The patch this nanobody covers is a shallow, mostly nonpolar surface: a proline-rich loop between helices, with exposed backbone, an acidic residue at one edge and a pair of arginines nearby. It belongs to a transglycosylase SLT domain-containing protein from a Gemmatimonadota bacterium. All structures and binding outcomes here are computed by a structure prediction model, not measured.

The target sequence is: MWNAGRSRAAAALLCVLAPGALEAQSGKSDEAAFLRAVGEHFATPPGEVMVLSRWDLSTAEIPVVLRLATRAGVPPDVVVAQRRRGASWLEIARTYSVHAGDFHVPINGSAGFLAAVYARFEARVASEWRDVSLSDEELVGLVNVRFLSRSLGVPASSVLSELGGGDVVAAYIRLSGRY

The starting binder, the first reference, is: QVQLQESGGGLVMTGGSLRLSCAVSGRTLNNYFMAWFRQAPGKEREFVSGMRWDDGITYSADSVKDRFTISRDKTKNTVYLQMNSLKPEDTAVYYCAAFERLPPGGRTLLSFKTYWGQGTQVTVSS

A model of the two together, with the target as the first chain:
């Protein structure tokens, strides 16, 4: 069973409802816009991003794959192969000498749904941040906060505000519409 | 067509050593990431160690980092896994894999292709 106990199984996306024919079409258009922004940010061709979206990964996990692959200079499909075995994102990151502190995003204001994460960081000096525990959801959240903030040129606190519902595609659309 | 042939597996006592080999035929390994994975009975296949072929930078799982060393011989188009201080939990079928690192633009959009060997059994006895 592919890591079914992890939060990504609950984030199985995309609504197809009778009045949602327009919403489903809009949702696919919104996802495509999000994935285009991901590809631009990580300098990854649209074809490669589209292939990654066909694995059993949530849309929110694609930036994690690309960040780790880019950091390590390895093909993204190596990272996917590790994830399919059921390794946590933090375990995979450690393979490439990426530690919990490397995911920290400086913020001004509320940490929102990541408040517990920021409390753990604040309980330690920065040199000890490699020892902070991160769940898959927390790591994915931090990666997307940094990605959206940098891609759209908006404050990380604004991204945290919008991402509280856990839908990165919706957050991207709302943030890009405001700015 | 890329073909991968593993060898060097066998039975060894706890604390012993083995060296696995993966000979690659059918093309040069420029722009490849070469890796070893293993699969113990009843478990999923897991990453062990890998190497960027061109510059030799290596990565290893924490569980083996101090005991296993990946290396290569470019003239023989071969990747090695030196396994020292073997433990019973290292018992598994070991697979060599080749992942293409090519830059954007040249890939079919319909599939990834990773090349896998047939595997070689490593058994570590008490």
């Amino acid at each position: 069973m592919w890591n079914a106990g992890r939060s990504r199984a609950a984030a199985a996306l995309l609504c197809v409802l009778a009045p949602g024919a327009l919403e489903a079409q809009s949702g696919k258009s919104d996802e495509a816009a999000f994935l285009r922004a991901v590809g631009e940010h990580f300098a990854t061709p649209p074809g490669e991003v589209m292939v990654l979206s066909r694995w059993d990964l949530s849309t929110a996990e694609i930036p994690v794959v690309l960040r780790l692959a880019t950091r390590a200079g390895v093909p993204p499909d190596v990272v996917v192969a590790q994830r399919r075995r059921g390794a946590s994102w933090l375990e995979i990151a450690r393979t490439y000498s990426v530690h919990a502190g490397d995911f920290h995003v400086p913020i001004n204001g509320s940490a929102g749904f990541l408040a517990a994460v920021y409390a753990r960081f604040e309980a330690r000096v920065a040199s000890e941040w490699r020892d902070v525990s991160l769940s898959d959801e927390e790591l994915v959240g931090l990666v997307n906060v940094r990605f959206l903030s940098r891609s759209l040129g908006v404050p990380a606190s604004s991204v945290l505000s919008e991402l509280g519902g856990g839908d990165v595609v919706a957050a991207y659309i709302r943030l890009s519409g405001r700015y | 067509q890329v073909q991968l042939q593993e060898s060097g597996g066998g039975l060894v006592m706890t604390g012993g050593s083995l060296r696995l080999s993966c000979a690659v035929s059918g093309r040069t390994l420029n722009n490849y990431f070469m890796a070893w994975f293993r699969q113990a009975p009843g478990k999923e296949r897991e990453f062990v160690s890998g190497m960027r072929w061109d510059d030799g930078i290596t990565y290893s799982a924490d569980s083996v980092k101090d005991r296993f060393t990946i290396s290569r011989d470019k003239t023989k188009n071969t990747v090695y896994l030196q396994m020292n201080s073997l433990k019973p939990e290292d018992t598994a079928v070991y697979y060599c894999a080749a992942f293409e690192r090519l830059p954007p633009g040249g890939r079919t959009l319909l599939s990834f292709k990773t090349y896998w060997g047939q595997g070689t059994q490593v058994t570590v006895s008490s």

Numbering runs sequentially along each chain, not by an antibody scheme. On the target, the loop is Gly73 to Pro76, Asp77 is the acidic residue, and Arg84 and Arg85 are the arginines. In the starting model, the binder's Phe33 (CDR1) and Phe99 (CDR3) cover Pro75 and Val78. Its Arg52 and Tyr59 (both CDR2) hydrogen-bond to the backbone of Ala72, and its Arg101 (CDR3) to that of Gly73. Framework Glu46 forms a salt bridge with Arg85.

In trial 1, the Phe33 to His, Arg101 to Tyr variant is predicted to be a far weaker binder than the reference. Phe33 rests on target Val74, Pro75 and Val78, while Arg101 holds the Gly73 backbone. The model finds no settled pose for the variant, so its new contacts can't be read. A likely factor is that histidine is smaller and more polar than the phenylalanine this nonpolar patch had. The reference stays.

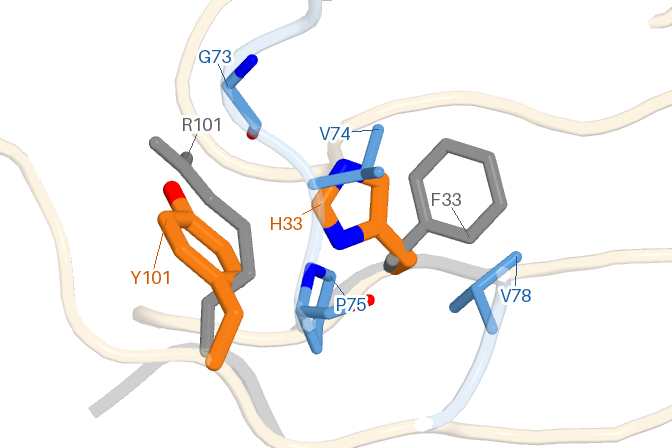
Phe33 to His and Arg101 to Tyr, with the variant laid onto the earlier pose near target Gly73, Val74, Pro75 and Val78; the old side chains are gray, the new ones orange and the target's residues blue. These views use one predicted model apiece and draw its polar contacts as dashes; the text goes by what most predictions agree on, which may be fewer bonds.

In trial 2, according to the prediction, the Phe33 to Ser, Phe99 to Arg, Gly105 to Leu variant binds the target far worse than the reference. Two phenylalanines that cover Pro75 and Val78 are gone, and again no pose settles. Losing both aromatic rings probably strips the nonpolar grip, though Leu105, in CDR3, may contribute. The reference is unchanged.

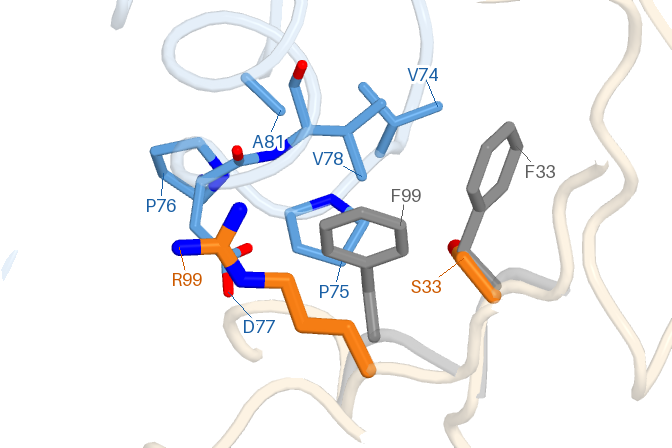
Phe33 to Ser and Phe99 to Arg, with the variant laid onto the earlier pose near target Val74 to Val78 and Ala81.

In trial 3, Asp55 to Arg (CDR2) with Leu109 to Pro and Phe112 to Tyr (both CDR3) appears, in this model, to leave the binder better at binding the target. The binder settles in a shifted pose. Residue 112 leaves target Val51, Trp55 and Asp77 for Val74, Pro75 and Pro76, and framework Glu44 gains a salt bridge with Arg84. Tyrosine may suit the prolines, being aromatic yet partly polar, but the three swaps can't be separated. This variant becomes the reference.

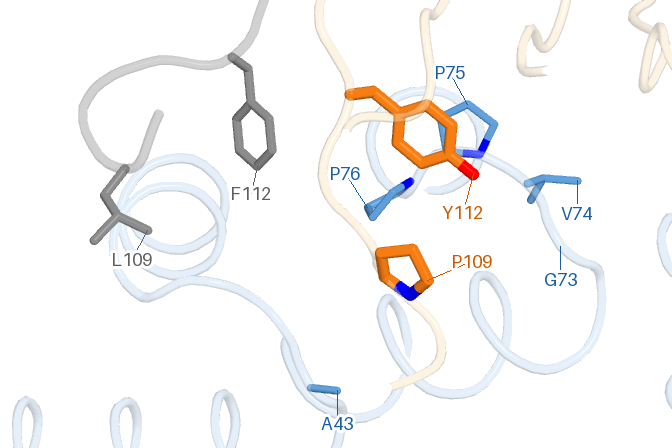
Phe112 to Tyr and Leu109 to Pro, with the old binder laid onto the new pose near target Ala43 and Gly73 to Pro76.

In trial 4, the Arg107 to Met, Pro109 to Leu, Leu110 to Glu variant is predicted to be a far weaker binder than the reference. All three sit in CDR3. Leu110 lies against target Thr44, Leu66, Ala69 and Thr70, and Arg107 against Ala43; the variant has no reliable pose. A negative charge probably fits poorly beside Leu66 and Ala69. The reference stays.

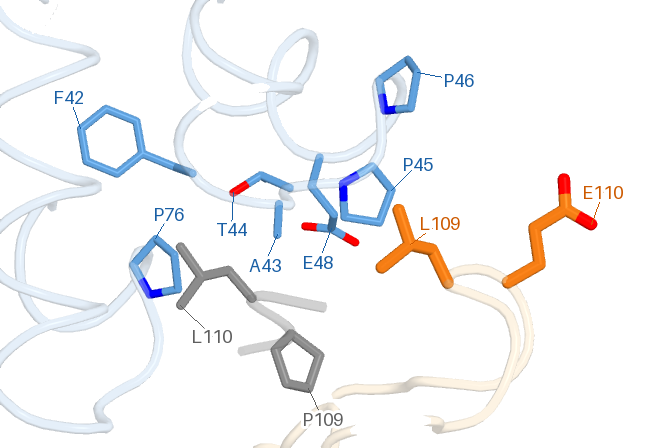
Leu110 to Glu and Pro109 to Leu, with the variant laid onto the earlier pose near target Phe42 to Pro46, Glu48 and Pro76.

In trial 5, according to the prediction, the Tyr59 to Leu, Leu110 to Lys, Tyr112 to Lys variant binds the target far worse than the reference. Tyr59 touches target Ala72, Val74, Thr95 and Tyr96 and bonds to the Ala72 backbone, which leucine's side chain cannot do. The two lysines also bring charge to largely nonpolar spots. Any of these could explain the unsettled pose. The reference stays.

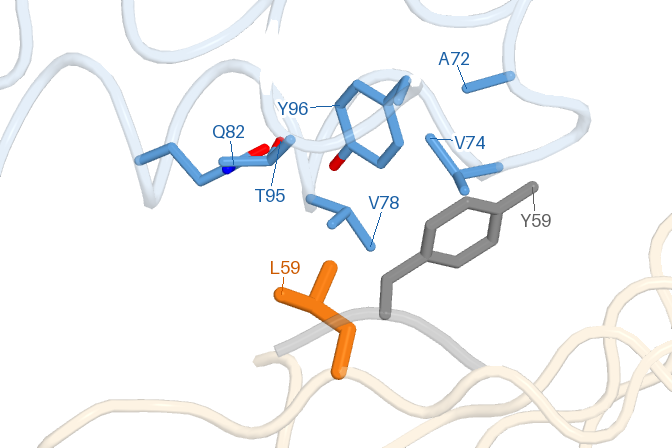
Tyr59 to Leu, near target Ala72, Val74, Val78, Gln82, Thr95 and Tyr96.

In trial 6, Ser111 to Val, a single CDR3 swap, appears in this model to leave the binder better at binding the target. Both side chains touch target Pro45 and Glu48, and nearby Arg107 and Leu110 even lose a contact each. Valine's larger nonpolar surface probably suits Pro45 better than serine's small polar one. Val111 is carried forward.

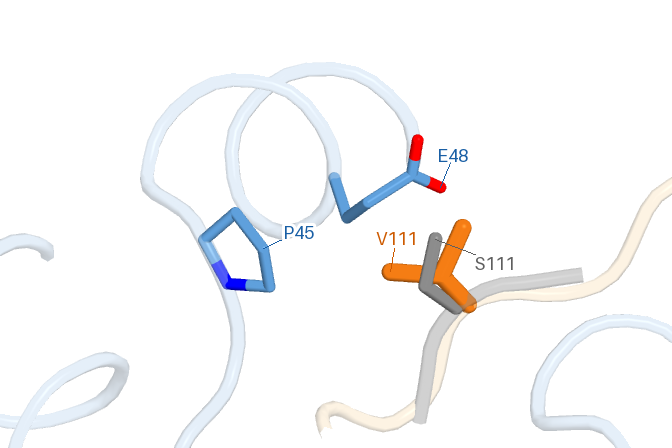
Ser111 to Val, near target Pro45 and Glu48.

In trial 7, the Phe99 to Trp, Thr114 to Ser variant is predicted to be a stronger binder than the reference. Trp99 keeps Phe99's contacts with Pro75 and Val78 and adds a hydrogen bond to Asp77. Residue 114, also in CDR3, gives up a marginal contact with Asp77. An aromatic ring that can also hydrogen-bond plausibly fits this edge, where proline meets acid. Both swaps enter the reference.

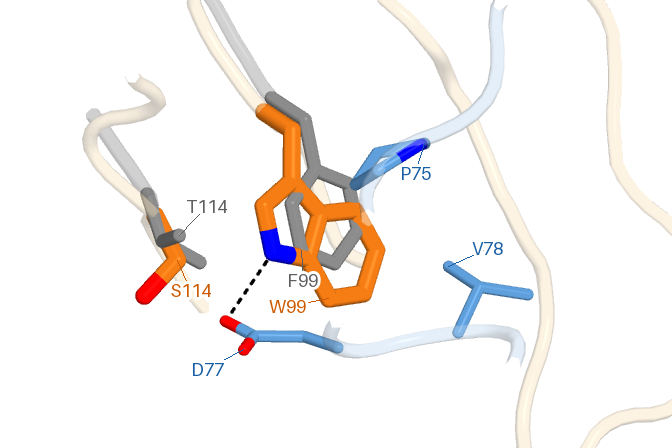
Phe99 to Trp and Thr114 to Ser, near target Pro75, Asp77 and Val78.

In trial 8, according to the prediction, the Asn31 to Ile, Met34 to Val, Leu110 to Thr variant binds the target worse than the reference. Residues 31 and 34, in CDR1, touch nothing on the target before or after, and residue 110 keeps its backbone-to-backbone bond with Ala43. But Val111 loses Pro45 and Glu48, and Tyr112 loses Val74. The contacts don't show which swap causes this. The reference stays.

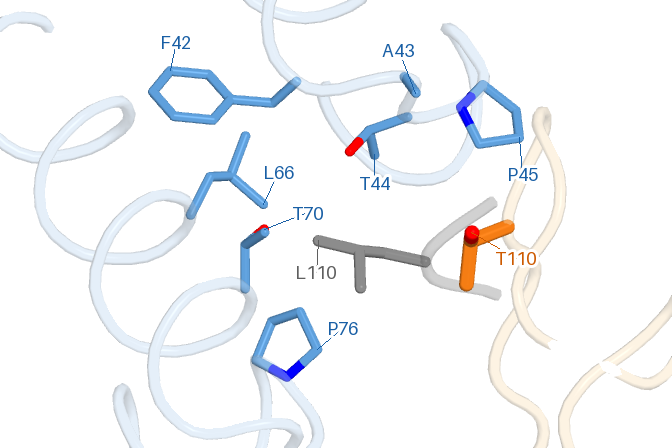
Leu110 to Thr, near target Phe42 to Pro45, Leu66, Thr70 and Pro76.

In trial 9, Arg52 to Lys, Trp99 to Tyr, Pro103 to Ser and Leu110 to Thr together appear, in this model, to leave the binder better at binding the target. Lys52 keeps the bond to the Ala72 backbone, and Tyr99 keeps the one to Asp77. Thr110 now bonds to Thr44 and touches Thr70, a sensible match of small polar groups. Residue 103, in CDR3, has no lasting contact either way. The gain belongs to the set, which becomes the reference.

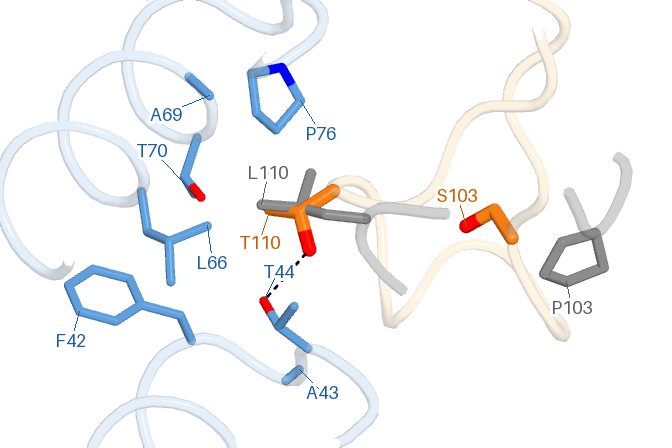
Leu110 to Thr and Pro103 to Ser, near target Phe42 to Thr44, Leu66, Ala69, Thr70 and Pro76.

In trial 10, the Lys52 to Arg, Tyr99 to Arg, Thr110 to Leu, Ser114 to Thr variant is predicted to be a far weaker binder than the reference. Arg52, Leu110 and Thr114 all served in earlier references, so Arg99 is the newcomer. It could in principle attract Asp77, but it lacks the aromatic ring that covers Pro75, a plausible reason for the unsettled pose. The reference stays.

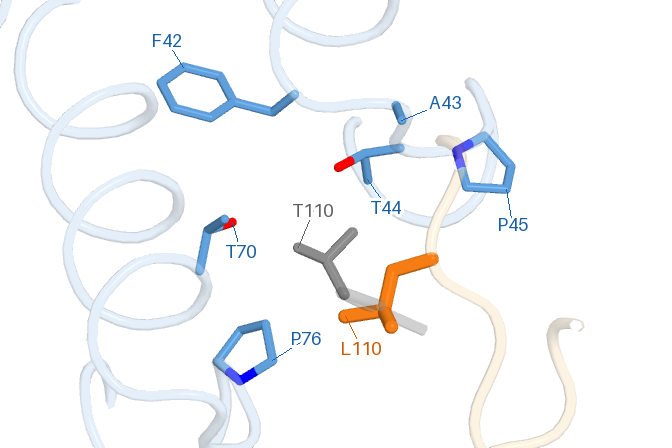
Thr110 to Leu, with the variant laid onto the earlier pose near target Phe42 to Pro45, Thr70 and Pro76.

In trial 11, according to the prediction, the Lys52 to Met variant binds the target worse than the reference. Met52 still touches Gly73 but loses the bond to the Ala72 backbone, probably because its side chain is a poor hydrogen-bonding partner. Tyr59 picks up a bond to that same backbone, apparently without making up the loss. Lys52 stays in the reference.

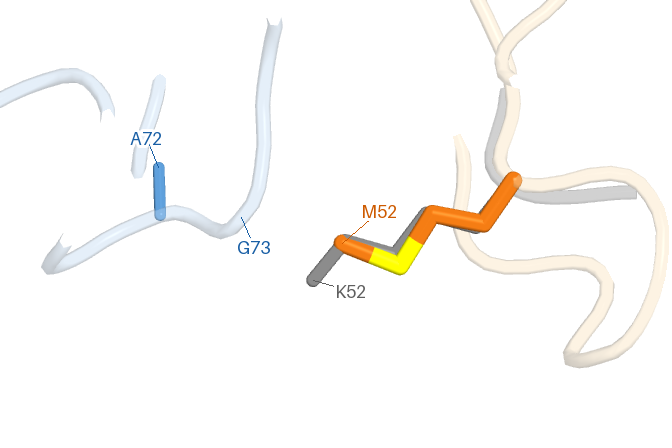
Lys52 to Met, near target Ala72 and Gly73.

In trial 12, Tyr112 to Ser appears, in this model, to leave the binder far worse at binding the target. Tyr112 bonds to the Gly73 backbone and covers Val74, Pro75 and Pro76; Ser112 keeps none of this, and the whole binder shifts. Serine is probably too small to replace the ring. The reference stays.

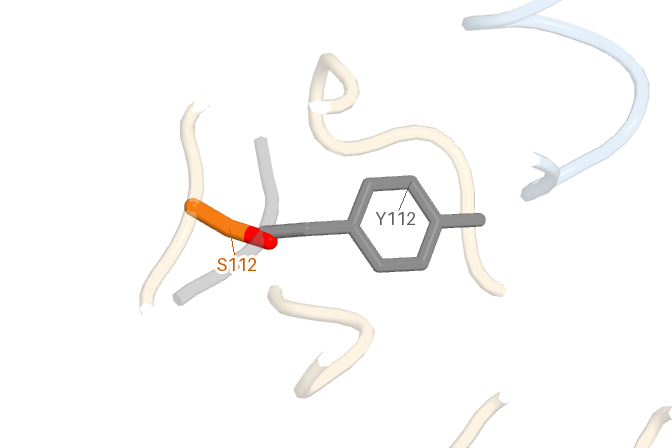
Tyr112 to Ser, with the old binder laid onto the new pose and no target residue close enough to be drawn.

In trial 13, the Phe33 to Tyr, Arg107 to Ser, Thr110 to Ala variant is predicted to be a weaker binder than the reference. Tyr33 keeps Val74 and Pro75 and regains Val78, yet Ala110 loses Thr44 and Thr70, which fits alanine's lack of a polar group. Bonds from Tyr99 to Asp77 and from Tyr112 to Gly73 also vanish. No single swap can be blamed, and the reference stays.

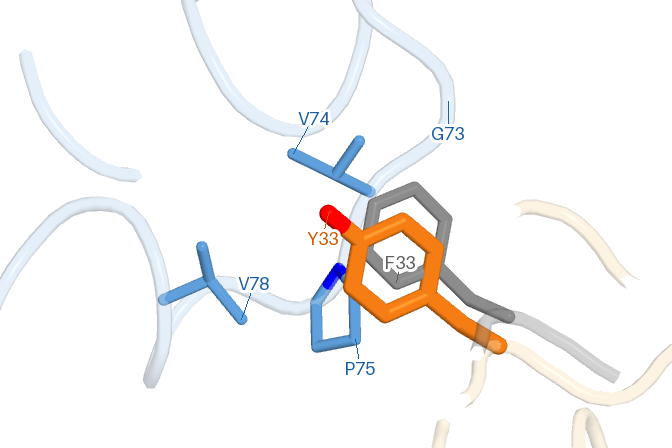
Phe33 to Tyr, near target Gly73, Val74, Pro75 and Val78.

In trial 14, according to the prediction, the Tyr99 to Gln variant binds the target far worse than the reference. Gln99 still bonds to Asp77 and touches Pro75, so the hydrogen bond alone is evidently not enough. The missing aromatic surface is the likeliest reason. Tyr99 stays in the reference.

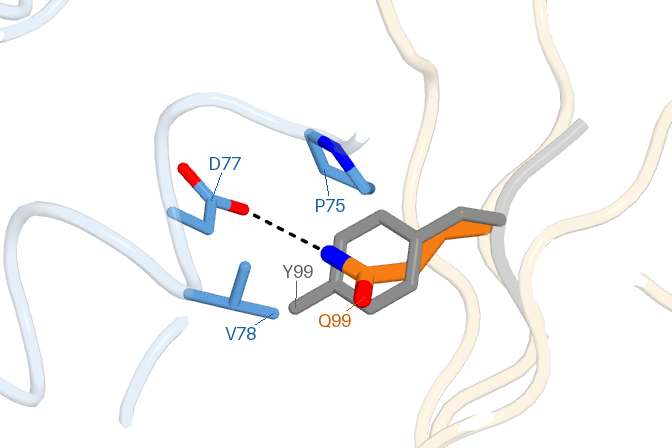
Tyr99 to Gln, near target Pro75, Asp77 and Val78.

In trial 15, Lys52 to Tyr with Val111 to His appears, in this model, to leave the binder far worse at binding the target. Tyr52 bonds to the backbone of Gly73 instead of Ala72, and Tyr112 loses its own bond to Gly73. His111 still touches Pro45. Tyrosine's bulk may disturb this corner, but the pair can't be separated. The reference stays.

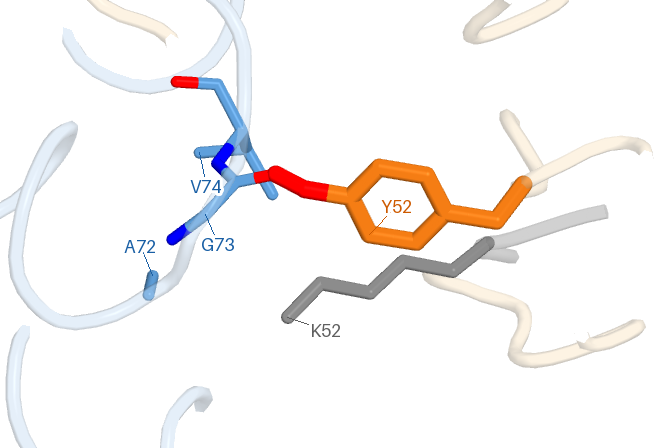
Lys52 to Tyr, near target Ala72, Gly73 and Val74.

In trial 16, the Phe33 to Val, Tyr59 to Ile, Tyr99 to Trp, Tyr112 to Thr variant is predicted to be a far weaker binder than the reference. Trp99 served in an earlier reference; the other three swaps replace aromatic rings with smaller side chains. That loss of ring surface probably contributes to the unsettled pose. The reference stays.

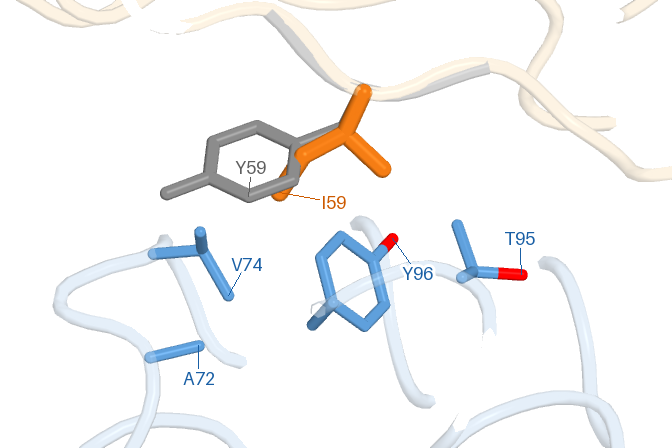
Tyr59 to Ile, with the variant laid onto the earlier pose near target Ala72, Val74, Thr95 and Tyr96.

The overall best is therefore the variant from trial 9, predicted to bind far better than the starting design: QVQLQESGGGLVMTGGSLRLSCAVSGRTLNNYFMAWFRQAPGKEREFVSGMKWDRGITYSADSVKDRFTISRDKTKNTVYLQMNSLKPEDTAVYYCAAYERLSPGGRTPTVYKSYWGQGTQVTVSS

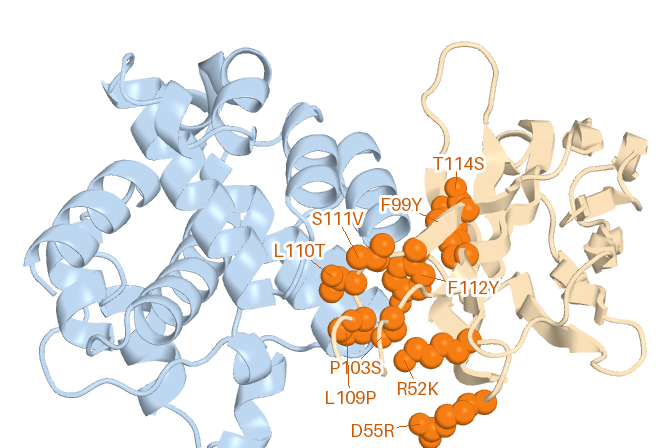
The whole final complex, with the target pale blue, the binder pale orange and the side chains that differ from the start shown as orange spheres.

What does this target want from a binder? The predictions most clearly favor an aromatic residue at 99, against Pro75 and Asp77: Phe, Trp and Tyr all appear in references, while Gln alone is far worse and Arg falls in two far weaker sets. They favor Tyr at 112, over the proline loop and the Gly73 backbone; Ser alone is far worse, and Lys and Thr fail in company. Position 52 wants a long side chain that can bond to the Ala72 backbone, as Lys and Arg do and Met does not.

Valine beats serine at 111, beside Pro45. At 110, Leu and Thr both serve in references, while Glu, Lys and Ala appear only in weaker sets. Phe33 and Tyr59 look worth keeping, though their replacements were never tried alone. Framework Glu44 and Glu46 pair with Arg84 and Arg85 and were never varied, so keeping them acidic is a sensible default, not a tested rule. What to avoid, on these predictions, is trading the central rings for small or charged side chains, or trusting one preserved hydrogen bond to make up for a lost ring.